Antibody variants against a Sphingomonas thioredoxin family protein

The target is a thioredoxin family protein from Sphingomonas: MVLLSATSAAGEPPAYPTRTVLLFVAGWCAPCRAELQQLPQITAAARPYRVLVVPVDSGRRVEQMLAGVPAVQRWRPQGEGWTRVQADLLSATAGLPYSVALGADGRPCASSRRGLDPARAADLVSRCEASL

The starting antibody Fv, with its heavy chain (HC) and light chain (LC) each numbered sequentially, is: VH: QVQLVQSGAEVKKPGASVKVSCKASGYTFLSYGINWVRQAPGQGLEWMGEIILQIGETYYDEKFQGRVTMTRDTSISTAYMELSRLRSDDTAVYYCARFGFINDIGVDYWGQGTTVTVSS VL: DIQMTQSPSFLSASVGDRVTITCRASQSIHEQLAWYQQKPEKAPKRLIYKASNLESGVPSRFSGSGSGTEFTLTISSLQPEDFATYYCQQTATSPLTFGQGTKLEIK

The predicted pose of the binder on its target:
């Protein structure tokens, strides 16, 4: 949170991660558990994009899901950052599983409503790169 | 005011196709997905599929896979649902809807519905 | 796919009555359930999301409860405008299946 006040408050939103796959998860999402069981393979297949796991709910169930996720791969926007992620990215879908690729400009370029596996992760990145 | 305005009623013969439009206004069209739901006369609601408008990606109920195509034209803020190889049991009112599932905003918006009648 | 079963299919009641409609999921959906009201020749309107959260503008006589596979919509004191068909919908995974509906009629 220390860096949030360094950006322009007058209307510039925080930049979203570039060349990144956001993998949204929830404690109530059984297919999301299957995705996380393959997270290392998904991460390798998504290169050169990095993969960040983003919980959309809170509580014991989702925290148990995240226990095996490396800390560097957990992304938990808070406050206004979370509000923007909801408005910009999550409002686009009616549910989970959901992943979205963010291109070089930090904007959505491809998405998946199917649970990721290594092949689907590679395809997601490929579709994002092709849309450039 | 969020509005979803659908195209008018259609009468079709078995084997034909129908394309229903859903024009959105009052909000940022690409920021939300559009879901399609149908309702046969005297029957319940049946979810057909959704489209992620920003990217054009779709997910269909298996019942309609191979017969339904959901698209959009972003220049006129309009979503479309096309159903092919129509049968008499495709007679229904077809709705477009904007659902939210995260952040508990709560308010759904529905089009007025489009009646499609399939008869010989 | 997750099947949603409502009961009863029809319910006849008088103004002022307490009515209860139930919805059962074929597998656990945790709290991911919505309730809808539909009046004749109108689009559905969502009343409740996440099993128990009332939509803005919905009267407090409506309440929802349940988790896992069993859910209940309750109207504590029925009003004339509540005569409609009610649907549950699971919102856990696609396809986002609906129950078959419960038609609530005036006695």
């Amino acid at each position: 949170m220390v860096l949030l006040s360094a950006t322009s408050a007058a209307g510039e939103p925080p930049a979203y991660p570039t060349r990144t796959v956001l993998l949204f998860v929830a404690g109530w999402c059984a297919p999301c558990r299957a995705e996380l069981q393959q997270l290392p393979q998904i991460t390798a297949a998504a290169r050169p994009y990095r993969v960040l796991v983003v919980p959309v709910d809170s509580g014991r169930r989702v925290e148990q899901m995240l226990a095996g996720v490396p800390a560097v791969q957990r992304w938990r926007p808070q406050g206004e950052g979370w509000t923007r992620v909801q408005a910009d990215l999550l409002s686009a879908t009616a549910g989970l599983p959901y992943s979205v690729a963010l291109g070089a400009d930090g904007r959505p370029c491809a998405s998946s409503r199917r649970g990721l596996d290594p092949a689907r992760a590679a395809d997601l990145v490929s579709r994002c790169e092709a849309s450039l | 005011q969020v509005q979803l305005v659908q195209s008018g009623a259609e009468v079709k013969k078995p084997g034909a196709s129908v394309k229903v439009s859903c024009k959105a206004s009052g909000y940022t069209f690409l920021s939300y997905g559009i879901n399609w739901v149908r309702q046969a006369p005297g029957q319940g609601l049946e979810w057909m599929g959704e489209i992620i408008l920003q990217i054009g990606e779709t997910y269909y109920d298996e019942k309609f896979q191979g017969r339904v195509t959901m698209t959009r034209d972003t220049s006129i803020s309009t979503a479309y649902m096309e159903l092919s190889r129509l049968r008499s049991d495709d007679t229904a009112v077809y709705y477009c809807a904007r659902f939210g599932f995260i952040n508990d905003i709560g308010v759904d918006y529905w089009g007025q519905g489009t009646t499609v009648t399939v008869s010989s | 796919d997750i099947q949603m079963t409502q009961s009863p299919s029809f319910l006849s009641a008088s103004v002022g009555d307490r009515v209860t409609i139930t919805c059962r999921a074929s597998q656990s959906i945790h709290e991911q359930l919505a309730w809808y009201q539909q009046k004749p020749e109108k689009a559905p309107k969502r009343l409740i999301y996440k099993a128990s959260n009332l939509e803005s503008g919905v009267p407090s006589r409506f309440s929802g409860s349940g988790s896992g596979t069993e859910f209940t919509l309750t109207i504590s004191s029925l009003q004339p405008e509540d005569f409609a068909t009610y649907y549950c919908q699971q919102t856990a995974t696609s396809p986002l299946t609906f129950g078959q509906g419960t038609k609530l009629e005036i006695k």

All structures and binding outcomes here are in silico predictions, not measurements.

In the variant carrying HC G56→D and HC N103→G, the bond with the target is predicted to be about as strong as in the starting sequence. Neither position, in CDR-H2 and CDR-H3 respectively, touches the target steadily before or after. HC Q54 gains a hydrogen bond to the backbone of target D88, with no evident benefit. The start remains the parent sequence, the best design so far, on which the next variant is built.

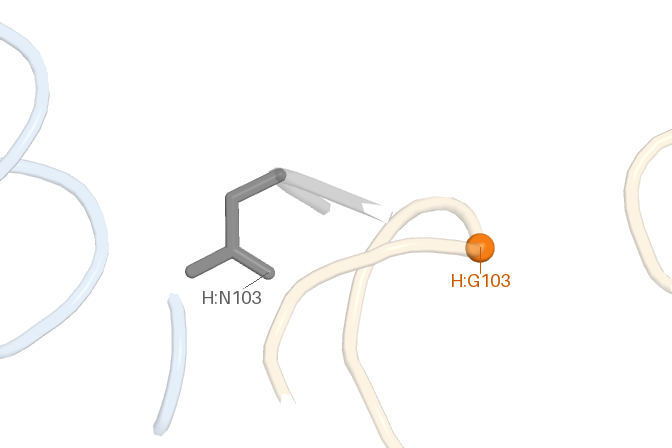
HC N103→G, with the old binder laid onto the new pose, the old side chain gray and the new residue orange; target residues, blue in close-ups, are too distant to be drawn here. Dashes in these pictures mark polar contacts in a single prediction; a bond that most other predictions lack is treated as absent in the text.

In silico, HC I55→F should raise affinity for the target. The isoleucine in CDR-H2 rests against target P108, C109 and A110, and phenylalanine extends that contact to S111. Wider coverage of this strand probably outweighs the loss of a backbone hydrogen bond between HC G33 and target S91, and of packing between HC F101 and target L96. The mutation joins the parent sequence.

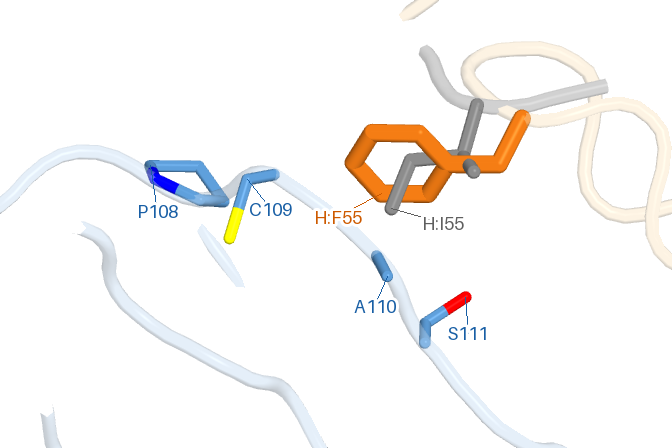
HC I55→F with target P108, C109, A110 and S111.

Introducing HC I52→R and HC I102→L is predicted to lower binding sharply. In the parent, HC I52 lies against target A92 and T93, and HC I102 against target V56, L90, G95 and L96. The variant cannot be placed reliably, so its contacts are unknown. A long, positive side chain near target R113 is a plausible cause, but the mutations are not tested separately. Both are dropped.

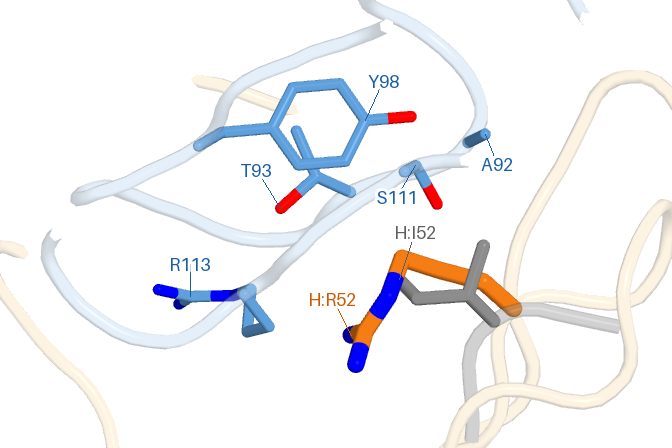
HC I52→R with target A92, T93, Y98, S111 and R113.

In the HC G33→S variant, the modelled bond with the target is stronger than in the parent sequence. The CDR-H1 glycine makes a backbone hydrogen bond with target A92, whereas serine only brushes target S91 through A94. Nearby, HC I52 shifts from target A92 to R113, and HC E57 gains packing and a backbone hydrogen bond at target S111. The benefit may come from this resettling of CDR-H2. Serine is carried forward.

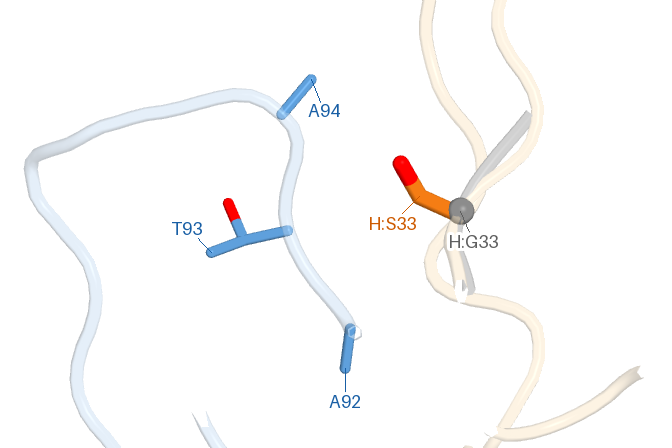
HC G33→S with target A92, T93 and A94.

In silico, HC E57→R should greatly lower affinity. This CDR-H2 glutamate hydrogen bonds to target S111 and forms a salt bridge with target R127. With arginine, no dependable binding pose emerges. Reversing the charge presumably turns attraction to that target arginine into repulsion, and the parent keeps its glutamate.

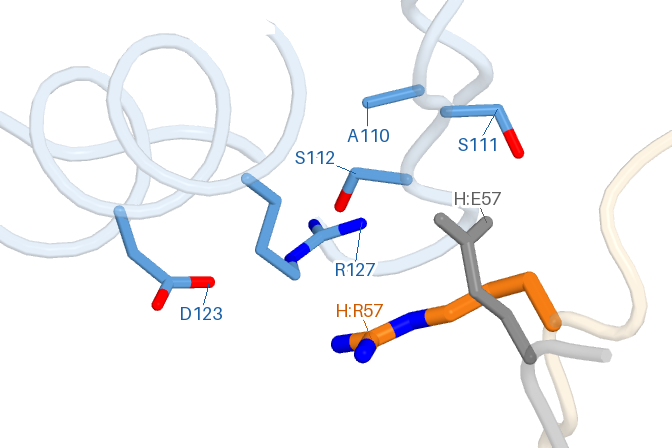
HC E57→R with target A110, S111, S112, D123 and R127.

Introducing LC E31→W is expected to weaken binding severely. The CDR-L1 glutamate pairs with target R61 in a salt bridge, while tryptophan finds no lasting contact. The large neutral ring appears to offer nothing in exchange for the lost charge pair, so the parent is unchanged.

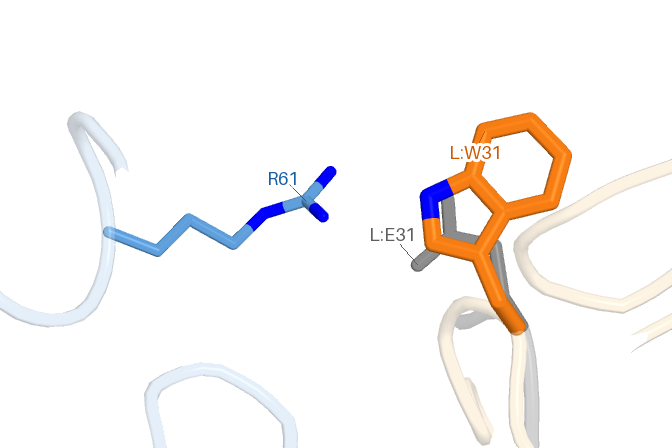
LC E31→W with target R61.

With HC S31→V and LC A92→I together, the predicted bond is far weaker than in the parent sequence. HC S31 uses its backbone to hydrogen bond with target S91 and A92, and LC A92, in CDR-L3, grazes target W28 and L96. The variant's position on the target is uncertain. Either branched side chain might crowd a site suited to a small residue, but the blame cannot be assigned. Neither is kept.

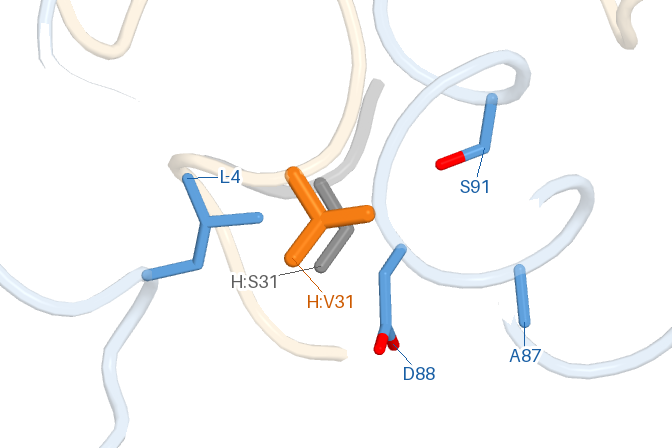
HC S31→V with target L4, A87, D88 and S91.

In silico, HC I102→P with HC V107→R should raise affinity. Within CDR-H3, the isoleucine touches target V56, whereas proline sits against target W28, A94 and G95, and HC F101 takes over the contact with target V56. HC position 107 has no steady contact as either valine or arginine. Proline restricts the backbone and may hold the loop in a better-fitting shape, although an indirect contribution from arginine cannot be excluded. Both mutations enter the parent sequence.

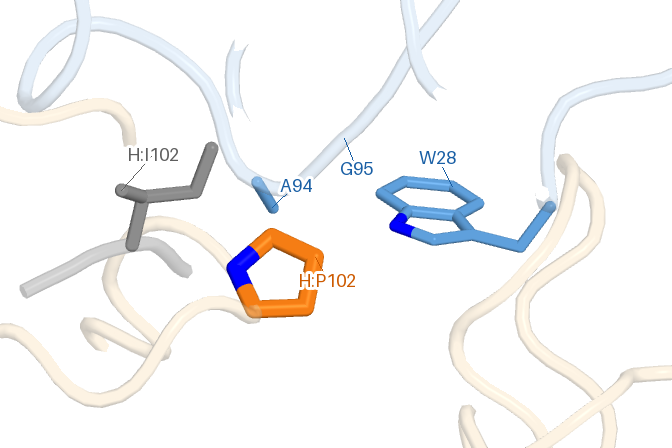
HC I102→P with target W28, A94 and G95, the old binder laid onto the new pose.

Introducing HC N103→D and LC H30→Y is predicted to leave binding about the same. HC N103 has only a faint contact with target V56, which aspartate gives up. In CDR-L1, tyrosine preserves the histidine's packing against target W28 and R61, but hydrogen bonds to target R33 in place of R61. This looks like an even trade between polar aromatic rings, and the parent stays as it is.

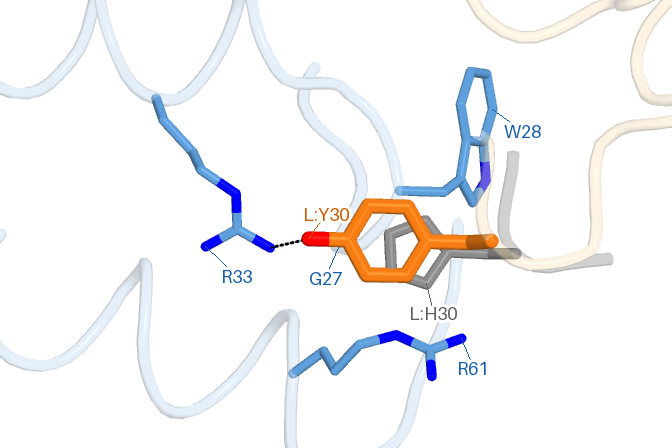
LC H30→Y with target G27, W28, R33 and R61.

In the HC F99→N variant, the computed bond with the target is far weaker than in the parent. The CDR-H3 phenylalanine presses against target A94, while the smaller, polar asparagine scarcely reaches target T93 and A94. HC P102 also loses its packing with target A94 and G95, and HC Y59 its hydrogen bond to the backbone of target R113. The ring seems to support the surrounding interface, and it is retained.

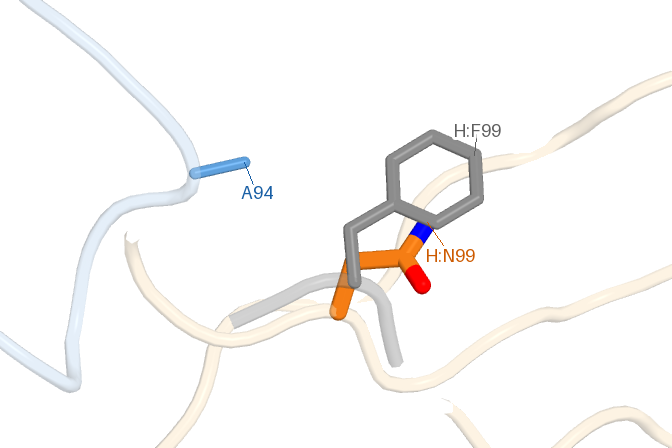
HC F99→N with target A94.

In silico, LC A92→F should lower affinity steeply. Alanine makes light contact with target W28 and L96, and phenylalanine leaves no reliable model of the complex. This mutation stands alone and agrees with the earlier variant containing LC A92→I, suggesting that there is little room here. A light contact need not signal a cavity to fill. Alanine stays.

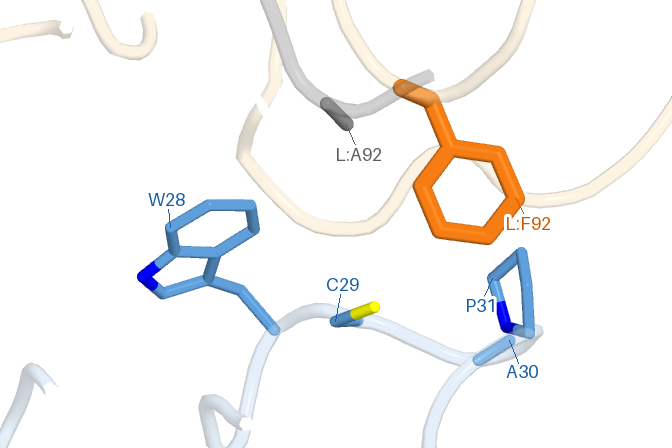
LC A92→F with target W28, C29, A30 and P31.

Introducing HC Y59→E is expected to lower binding. The CDR-H2 tyrosine lies along target R113 and R114 and hydrogen bonds to the backbone of the former. Glutamate still touches target R113 and adds a salt bridge to it, but loses the other contacts. HC E57 also slides from target S111 to S112 and R113, surrendering its salt bridge with target R127. The new charge pair apparently fails to repay these losses, and the mutation is set aside.

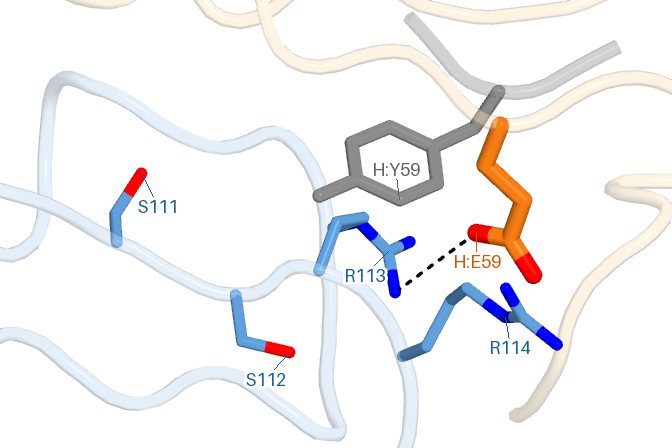
HC Y59→E with target S111, S112, R113 and R114.

In the variant combining HC E50→W and HC Y59→Q, the bond is predicted to be far weaker than in the parent. HC E50, in CDR-H2, forms a salt bridge with target R113, touches target A94 and accepts a hydrogen bond from its backbone. The variant has no trustworthy pose. Tryptophan removes the charge and adds bulk, while glutamine removes the ring beside target R113 and R114, so either could contribute. Neither is carried forward.

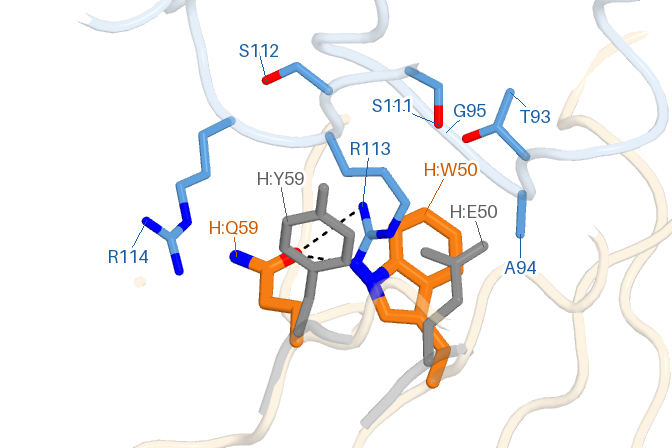
HC E50→W and HC Y59→Q with target T93 through G95 and S111 through R114.

In silico, HC N35→Y should greatly reduce affinity. The CDR-H1 asparagine only skims target A94, and tyrosine makes fuller contact with it, so the contacts do not explain the result. The larger ring may strain neighbouring antibody residues. The parent keeps asparagine.

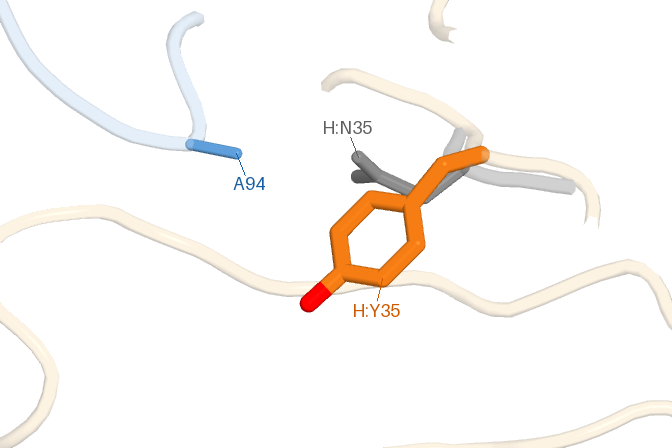
HC N35→Y with target A94.

The best design overall carries HC G33→S, I55→F, I102→P and V107→R, and is predicted to bind far better than the start, with a confidently modelled interface. Its sequence is: VH: QVQLVQSGAEVKKPGASVKVSCKASGYTFLSYSINWVRQAPGQGLEWMGEIILQFGETYYDEKFQGRVTMTRDTSISTAYMELSRLRSDDTAVYYCARFGFPNDIGRDYWGQGTTVTVSS VL: DIQMTQSPSFLSASVGDRVTITCRASQSIHEQLAWYQQKPEKAPKRLIYKASNLESGVPSRFSGSGSGTEFTLTISSLQPEDFATYYCQQTATSPLTFGQGTKLEIK

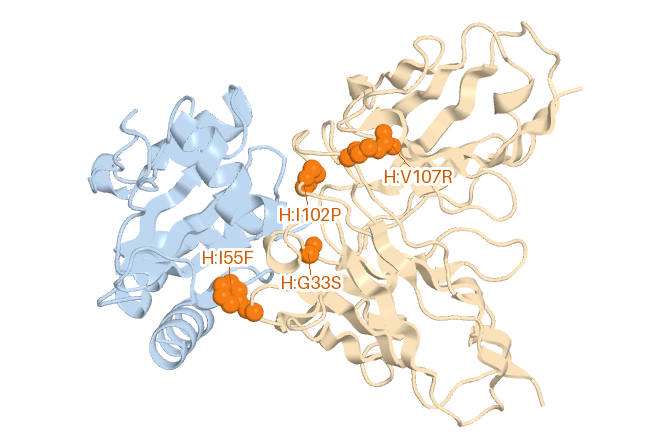
The final complex, with the target pale blue, the binder pale orange and the side chains that differ from the start as orange spheres.

The predictions favor a binder that meets this target's arginines with acidic side chains: HC E57 for target R127, LC E31 for target R61 and, on less direct evidence, HC E50 for target R113. They also favor aromatic rings, with HC F55 along target P108 to S111, HC Y59 against target R113 and R114, and HC F99 on target A94. Around the target's T93 to L96 loop, the preferred arrangement has a small serine at HC 33 and nonpolar packing from HC F101 and P102, the proline having been assessed only alongside HC R107.

The changes to avoid are removing or reversing those charges, replacing the rings at HC 59 and HC 99 with smaller polar side chains, and adding bulk at LC A92 or HC N35. Variants that alter HC 56 and HC 103, at or beyond the edge of the interface, show little predicted change in binding.